# Fitting a helical minibinder to a bacterial cyclophilin

How do you grip a surface where oily side chains, charges and bare backbone lie side by side? Covering the oily parts can pay, but a polar group stripped of water needs a new partner. That is the problem posed by our site on cyclophilin from Oceanospirillum sediminis. All the structures and binding effects here are computed, with no experimental measurement behind them.

Here is the target: MYHIQIALGDQIILAQLENNATSRDFIALLPLDIELSDYALTEKVTDLPVKLSTAGAPNGFDPGPGDITYYAPWGNLAIFYRDFSYSRGLINLGKITQGAEHLSFSGNKHARIEQIK

And here is the starting binder, 92 residues long: GPEERARFEIVLAYFAVAIDNLGEPMDELAGLDDPEVERLHGAFRRLAERLKEIRADRERYTLAEAKAAYRLLKEFKFDLRSYMVRKGLADR

In silico complex, binder last:
């Protein structure tokens, strides 16, 4: 398990990521300063500056609130705050453990993502 | 300054990765007899050429210009994604 923090100014989100090829590639990019924006009123998304490995990933994933994922067709990080249906190309990275309510913002918001112990 | 140039390179990295990722979706549209697909391919080619122009002469371009070009790419991704969902070519 990897542990990460997503800081939205003073608001802190904590999450645990699984030890899979995609998650390892993502952890290797940290720390990141990114801008989160809304997609489909179900998730917050950001592009990433490298393409992550999809080795060993299932064909798709059925996301729910708190899931942290990588959407391979577009190469972006997607953090869900509502349910959505099964999506081909969606890869589970892990789950928010604390602070998910902080994703309820409107518009775009700057975030800093860091690995923590 | 050096700090602005570092930010410039980060923007180009995001831009380049996004162009690379779009190759497969754009290939899936190839051969469809739809004027909207021709428009999407044209827009994609122009964005890819813009990235190539900027990378070929980095010192000629400002951070603001790189960000503006990347912003146009992000708008294109949204248009392409919307088209593919409407046509049943993508789940999301």
């Amino acid at each position: 398990m990897y542990h990460i923090q997503i800081a939205l100014g003073d608001q802190i989100i904590l999450a645990q990521l699984e030890n899979n090829a995609t998650s390892r590639d993502f952890i290797a990019l940290l720390p990141l300063d990114i801008e989160l924006s809304d997609y489909a009123l179900t998730e917050k998304v950001t592009d990433l500056p490298v393409k992550l490995s999809t080795a060993g990933a299932p064909n798709g994933f059925d996301p729910g609130p708190g899931d942290i994922t990588y959407y391979a067709p577009w190469g972006n990080l997607a953090i869900f705050y509502r349910d959505f249906s099964y999506s081909r190309g969606l890869i589970n990275l892990g789950k928010i453990t604390q602070g998910a309510e902080h994703l309820s913002f409107s518009g775009n918001k700057h975030a800093r993502i860091e690995q923590i112990k | 300054g050096p700090e602005e140039r570092a930010r410039f390179e980060i923007v180009l990295a995001y831009f380049a990765v996004a162009i690379d990722n779009l190759g497969e979706p754009m290939d899936e549209l190839a051969g469809l007899d739809d004027p909207e697909v021709e428009r999407l391919h044209g827009a994609f080619r122009r964005l890819a050429e813009r990235l190539k122009e900027i990378r070929a002469d980095r010192e000629r371009y400002t951070l603001a210009e790189a960000k503006a070009a990347y912003r146009l790419l992000k708008e294109f991704k949204f248009d392409l994604r919307s088209y593919m969902v409407r046509k049943g070519l993508a789940d999301r």

The binder's helix 1 lies along target residues Asp47 to Val50, helices 1 and 3 meet around the target's Trp74, and the binder's tail reaches a group of aromatic rings. We compare each candidate with the working design, meaning the best so far.

## 1. V17I, L22I and L80H

Binder Val17 rests on the target's Pro49 and Val50, while Leu22 and Leu80 touch its Trp74. Mutate all three, and predicted affinity falls sharply. No reliable bound structure emerges. A polar histidine may suit the tryptophan poorly, or the isoleucines may fit badly, but we cannot separate these effects. We keep the starting design.

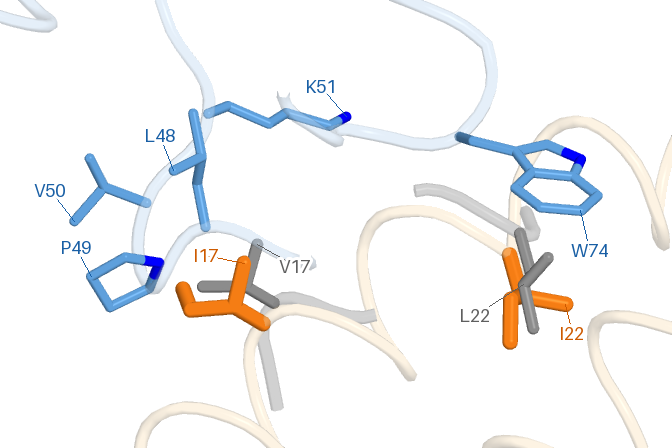
V17I and L22I near target Leu48 to Lys51 and Trp74, with old side chains gray, new ones orange and target residues blue. Here and below, any dashes link polar atoms that lie close in one sampled model; the description keeps to bonds found in a majority of the models.

## 2. H41R

His41, on the binder's helix 2, has no lasting contact with the target. As arginine, it leaves predicted affinity essentially level. The new side chain finds no partner either, which probably explains the indifference, although contacts near target Trp74 shift. We leave this mutation behind.

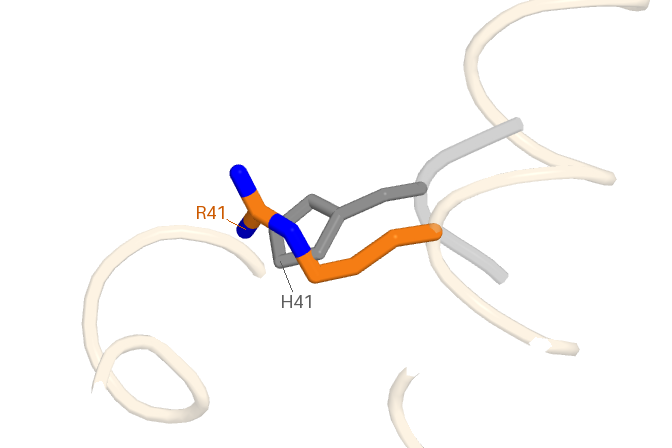
H41R, with no target residue close enough to draw.

## 3. Y14D

Now consider Tyr14, whose ring extends from binder helix 1 onto target Asp47, Leu48 and Pro49. With aspartate here, the candidate underperforms badly in silico, and its placement becomes uncertain. We have probably paid twice, removing a broad packing surface and bringing negative charge toward Asp47. Tyrosine stays.

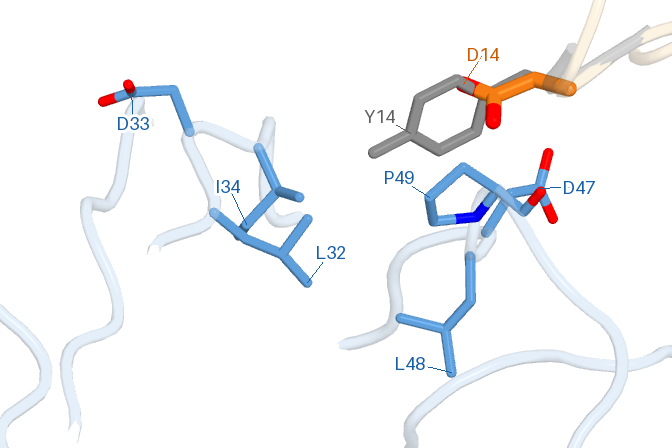
Y14D laid onto the earlier design's pose, beside target Leu32 to Ile34 and Asp47 to Pro49.

## 4. D20S

Asp20, further along binder helix 1, only grazes the target's Lys51. The predicted effect of serine is neutral. It makes no steady contact, while elsewhere binder Lys74 forms a salt bridge with target Glu35. The aspartate apparently contributes little, and the working design stands.

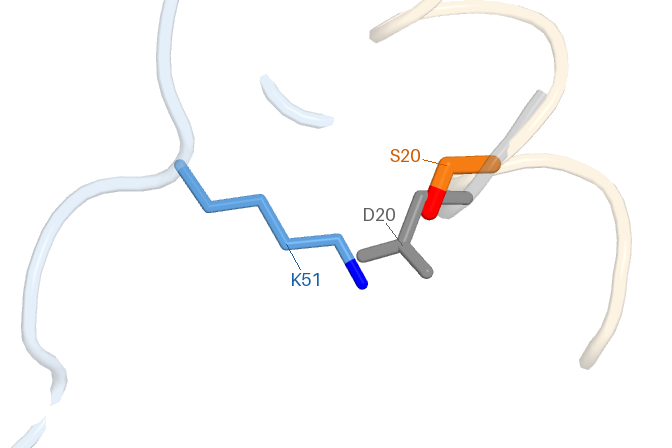
D20S beside target Lys51.

## 5. Y14F

Return to the binder's ring over target Asp47, Leu48 and Pro49, and remove just its hydroxyl. This candidate scores about level with the working design in silico. Phenylalanine retains those contacts and also reaches target Ile34. Set beside the aspartate result, this suggests that the ring matters and the hydroxyl is dispensable. We keep tyrosine for now.

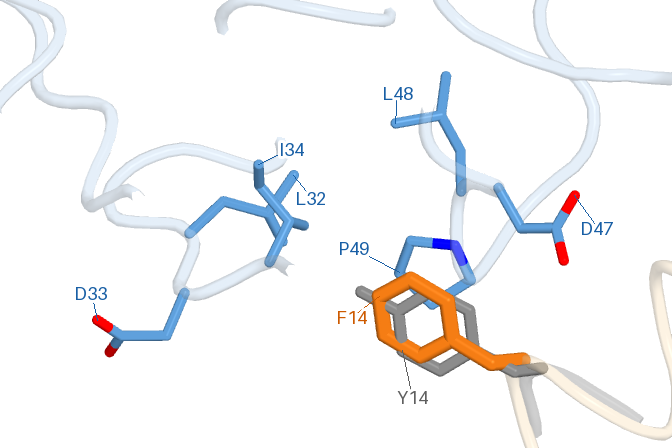
Y14F among target Leu32 to Ile34 and Asp47 to Pro49.

## 6. L80M, M84Q and R92V

Leu80 and Met84, on binder helix 3, both touch target Trp74. The binder's terminal Arg92 pairs with Glu43, hydrogen-bonds through its backbone to Tyr39, and lies against Tyr71, Phe80, Phe84 and Ser87. Together, these mutations are expected to hurt severely, and the model cannot settle on a complex. Valine lacks arginine's reach and charge, a plausible cause, but the helix 3 mutations may share the blame. None is retained.

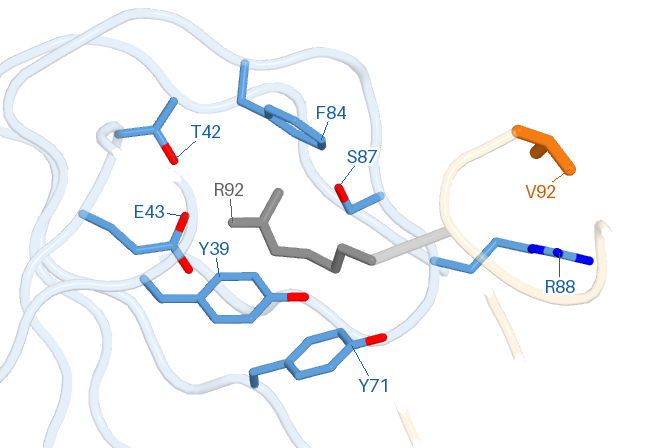
R92V laid onto the earlier design's pose, near target Tyr39, Glu43, Tyr71, Phe84 and Ser87.

## 7. Y14F, D20S and D91N

Here we revisit binder Tyr14, on the target's Asp47 to Pro49, and Asp20, near its Lys51. We also mutate Asp91, a tail residue that touches target Ser87 and holds Arg88 by a salt bridge and a backbone hydrogen bond. The combination outperforms the working design in silico and replaces it.

Phe14 again reaches Ile34, and Ser20 has no steady partner. Asn91 hydrogen-bonds instead to target Ser85 and the backbone of Tyr86. Since the first two mutations are neutral individually, it is tempting to credit D91N, but we never see it alone, and the benefit may need the combination.

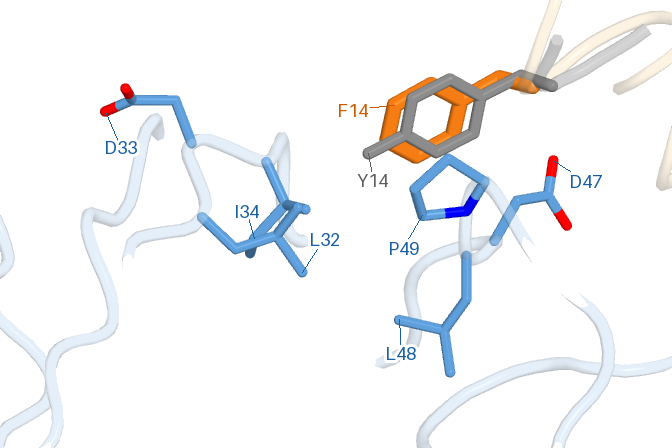
Y14F with target Leu32 to Ile34 and Asp47 to Pro49.

## 8. Y70R

Tyr70, on binder helix 3, touches target Asp47 and hydrogen-bonds to it. What about arginine, a familiar partner for aspartate? The predicted effect is strongly negative, with no trustworthy bound arrangement. Perhaps the rigid ring positions its hydroxyl in a way that flexible arginine cannot copy, or the new charge crowds binder Lys77, already paired with Asp47. Tyr70 remains.

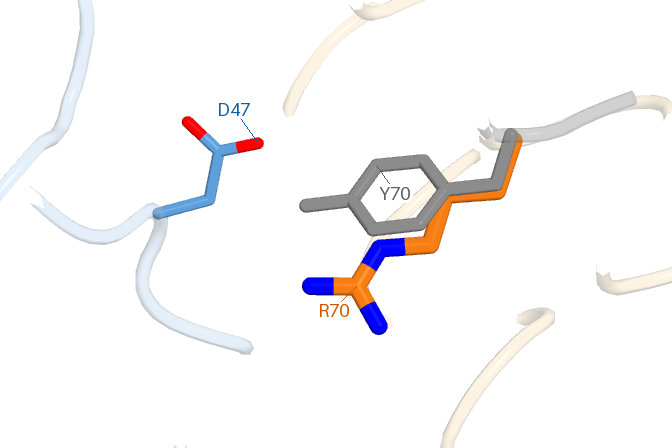
Y70R next to target Asp47.

## 9. F14R, N21R and N91D

Binder Phe14 covers target Ile34 and Asp47 to Pro49, Asn21 touches Trp74, and Asn91 bonds to Ser85 and Tyr86. This candidate scores far below the working design in silico and has no dependable pose. Asp91 is compatible with a modelled complex in the starting design, so suspicion falls on the arginines. Charge on the largely oily patch under position 14 could be costly, though that mutation is not isolated here. We discard all three.

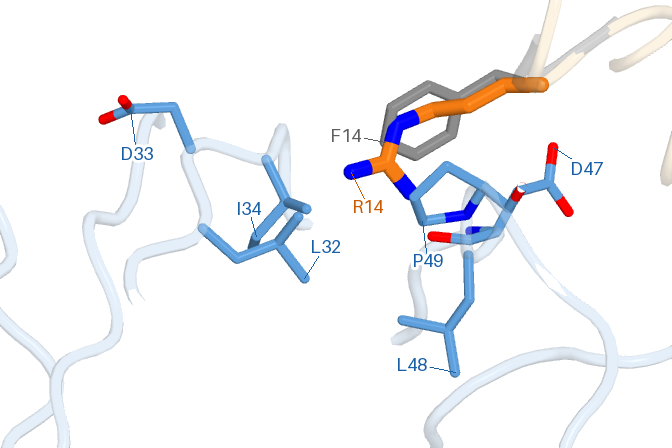
F14R laid onto the earlier design's pose, by target Leu32 to Ile34 and Asp47 to Pro49.

## 10. K77Q

Lys77, on binder helix 3, does two jobs: it forms a salt bridge with target Asp47 and leans against Trp74. With glutamine, predicted affinity falls steeply. The binder can no longer be placed with confidence. Glutamine is shorter and uncharged, so it probably cannot link these two parts of the site. We keep the lysine.

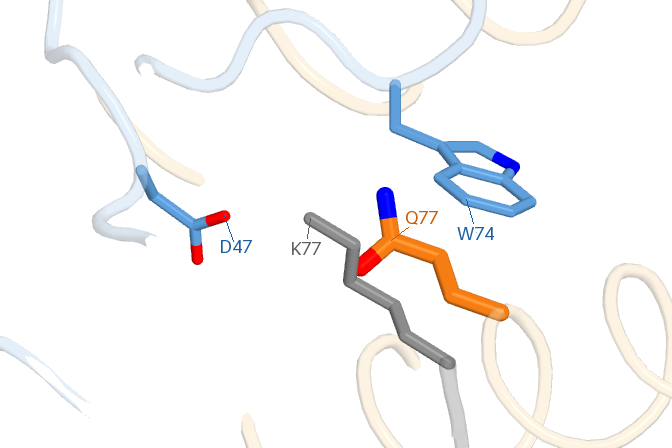
K77Q with target Asp47 and Trp74.

## 11. V17N

Next we take binder Val17, on target Pro49 and Val50, and make it polar. The mutation is expected to help, and it joins the working design. Asparagine preserves the packing and adds hydrogen bonds to the backbone of target Leu48 and Val50, although binder Asn91 lets go of Ser85. Notice that a stretch of hydrophobic residues still has a polar backbone. An amide can satisfy it where valine cannot, which likely explains the gain.

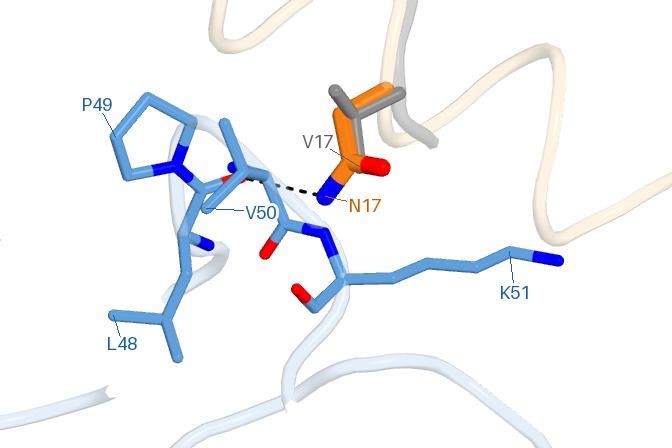
V17N alongside target Leu48, Pro49, Val50 and Lys51.

## 12. P25R

Pro25, on binder helix 1, sits against target Trp74. Substitute arginine, and predicted affinity rises substantially, giving us a new working design. Arg25 lies against both Pro73 and Trp74 and hydrogen-bonds to the Pro73 backbone.

Other contacts appear too. Binder Ser20 and Glu24 engage target Lys51, and Lys77 bonds to the Trp74 backbone, as it does in the starting design. Arginine's reach is one likely reason, and removing proline may also let the helix settle closer to the target.

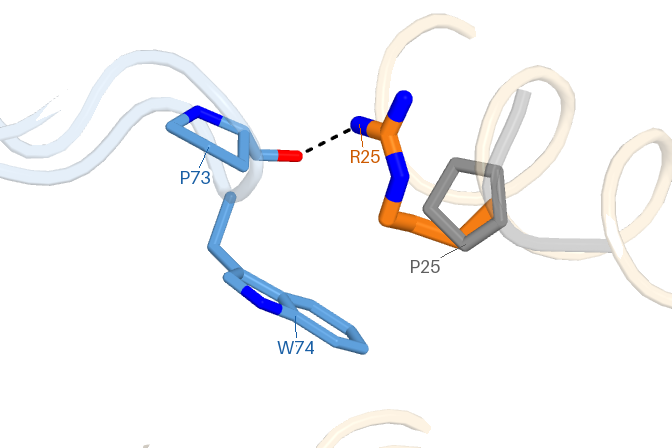
P25R at target Pro73 and Trp74.

## 13. N17S, S20F and R81Y

By now binder Asn17 bonds to the backbone of target Leu48, Val50 and Lys51. Ser20 also bonds to Lys51, and Arg81, on helix 3, touches Tyr39 and Trp74. Mutated together, they underperform by a wide margin in silico.

Ser17 keeps only the Leu48 bond and Pro49 packing, Phe20 finds no steady partner, and binder Asn21 loses its own bond to Lys51. Tyr81 preserves arginine's packing. The thinned polar network on helix 1 is the likeliest explanation, though no single mutation is shown responsible. The working design holds.

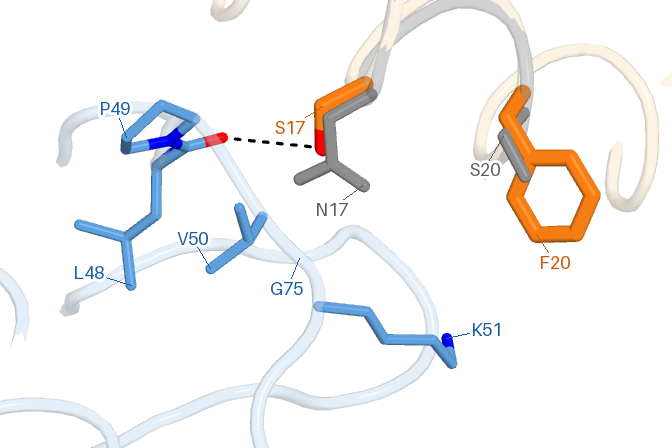
N17S and S20F near target Leu48 to Lys51 and Gly75.

## 14. A90S

Ala90, in the binder's tail, makes no persistent target contact. Serine is expected neither to help nor to hurt appreciably. It just brushes target Tyr71 and Trp74, presumably too lightly to matter, so we stay with alanine.

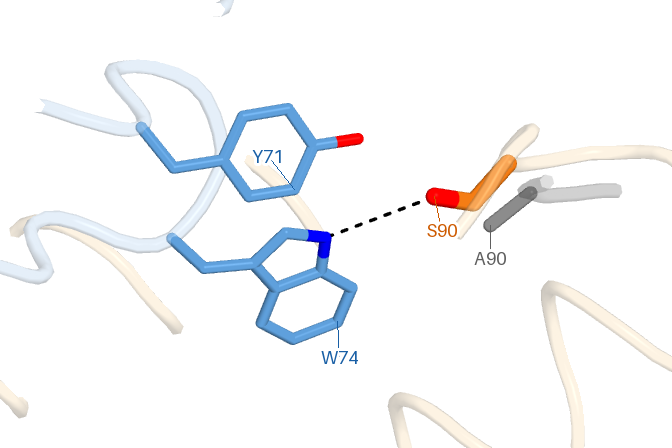
A90S near target Tyr71 and Trp74.

## 15. N17W, N21M and R92A

Binder Asn17 holds the target backbone around Val50, Asn21 bonds to Lys51 and touches Trp74, and Arg92 pairs with Glu43 among the aromatic rings. The predicted effect of replacing them is large and negative. With no credible complex to inspect, we can only infer why: tryptophan may be too bulky, methionine lacks the amide, and alanine cannot form the salt bridge. We carry none forward.

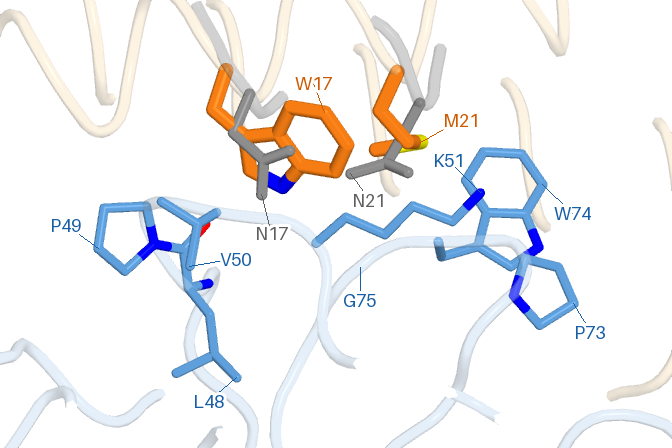
N17W and N21M beside target Leu48 to Lys51 and Pro73 to Gly75.

## 16. L72A

Leu72 belongs to binder helix 3 but makes no steady contact with the target. Trim it to alanine, and predicted affinity is practically unchanged. Alanine makes no contact either, consistent with a position outside the interface. We retain leucine.

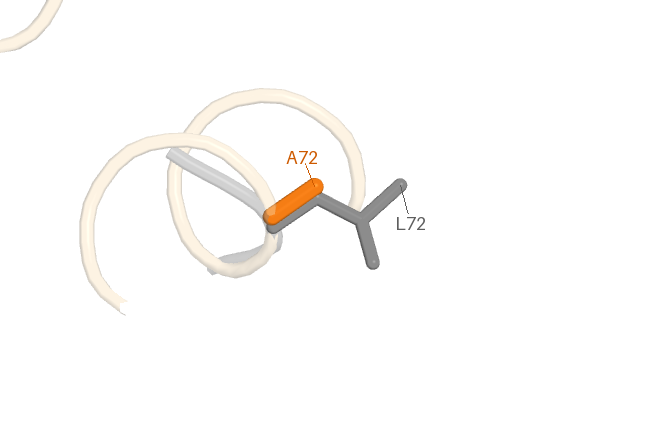
L72A, with no target residue near enough to show.

## 17. L22V, R81V and R92E

Binder Leu22 touches target Trp74, Arg81 touches Tyr39 and Trp74, and Arg92 joins Glu43 and the surrounding rings. This candidate scores below the working design in silico and is set aside.

Both valines keep those partners. Glu92, however, loses the salt bridge and packing, making only a backbone hydrogen bond to Tyr39, and binder Lys77 loses its bond to the Trp74 backbone. Reversing the charge near Glu43 is a reasonable suspect, although the smaller valines may contribute.

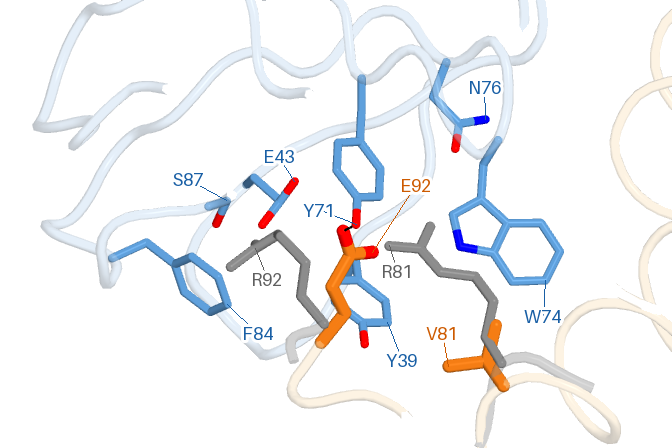
R92E and R81V with target Tyr39, Glu43, Tyr71, Trp74, Phe84 and Ser87.

## What this target asks of a binder

The best design overall is candidate 12, carrying Y14F, V17N, D20S, P25R and D91N. It far outperforms the start in silico, and its interface is predicted with confidence.

Here is its sequence: GPEERARFEIVLAFFANAISNLGERMDELAGLDDPEVERLHGAFRRLAERLKEIRADRERYTLAEAKAAYRLLKEFKFDLRSYMVRKGLANR

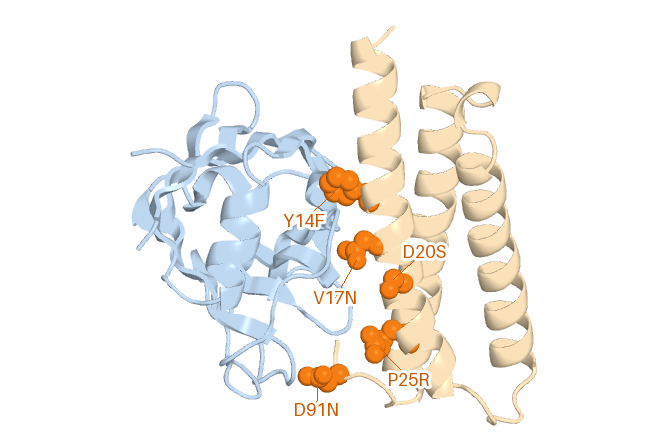
The final complex, with the target pale blue, the binder pale orange and side chains that differ from the start as orange spheres.

On helix 1, the predictions favor an aromatic ring at binder position 14, over target Ile34, Leu48 and Pro49, and asparagine at 17 to meet the neighboring backbone. They favor arginine at 25, against target Pro73 and Trp74. Between these, the binder's polar Ser20, Asn21 and Glu24 attend to target Lys51.

On helix 3, they favor keeping Tyr70 and Lys77 facing target Asp47. Binder Leu22, Leu80, Arg81 and Met84 complete the packing around Trp74, and the tail's Arg92 supplies length and positive charge near Glu43, though these positions are varied only in combinations.

The predictions argue against charge at binder position 14, arginine at 70 and glutamine at 77. More tentatively, they discourage giving up the amide at 17 or the arginine at 92, while the mutations tried at 41, 72 and 90 make little difference. The computed preference is for a binder that covers the target's oily surfaces while giving their neighboring backbone and charges well-placed partners.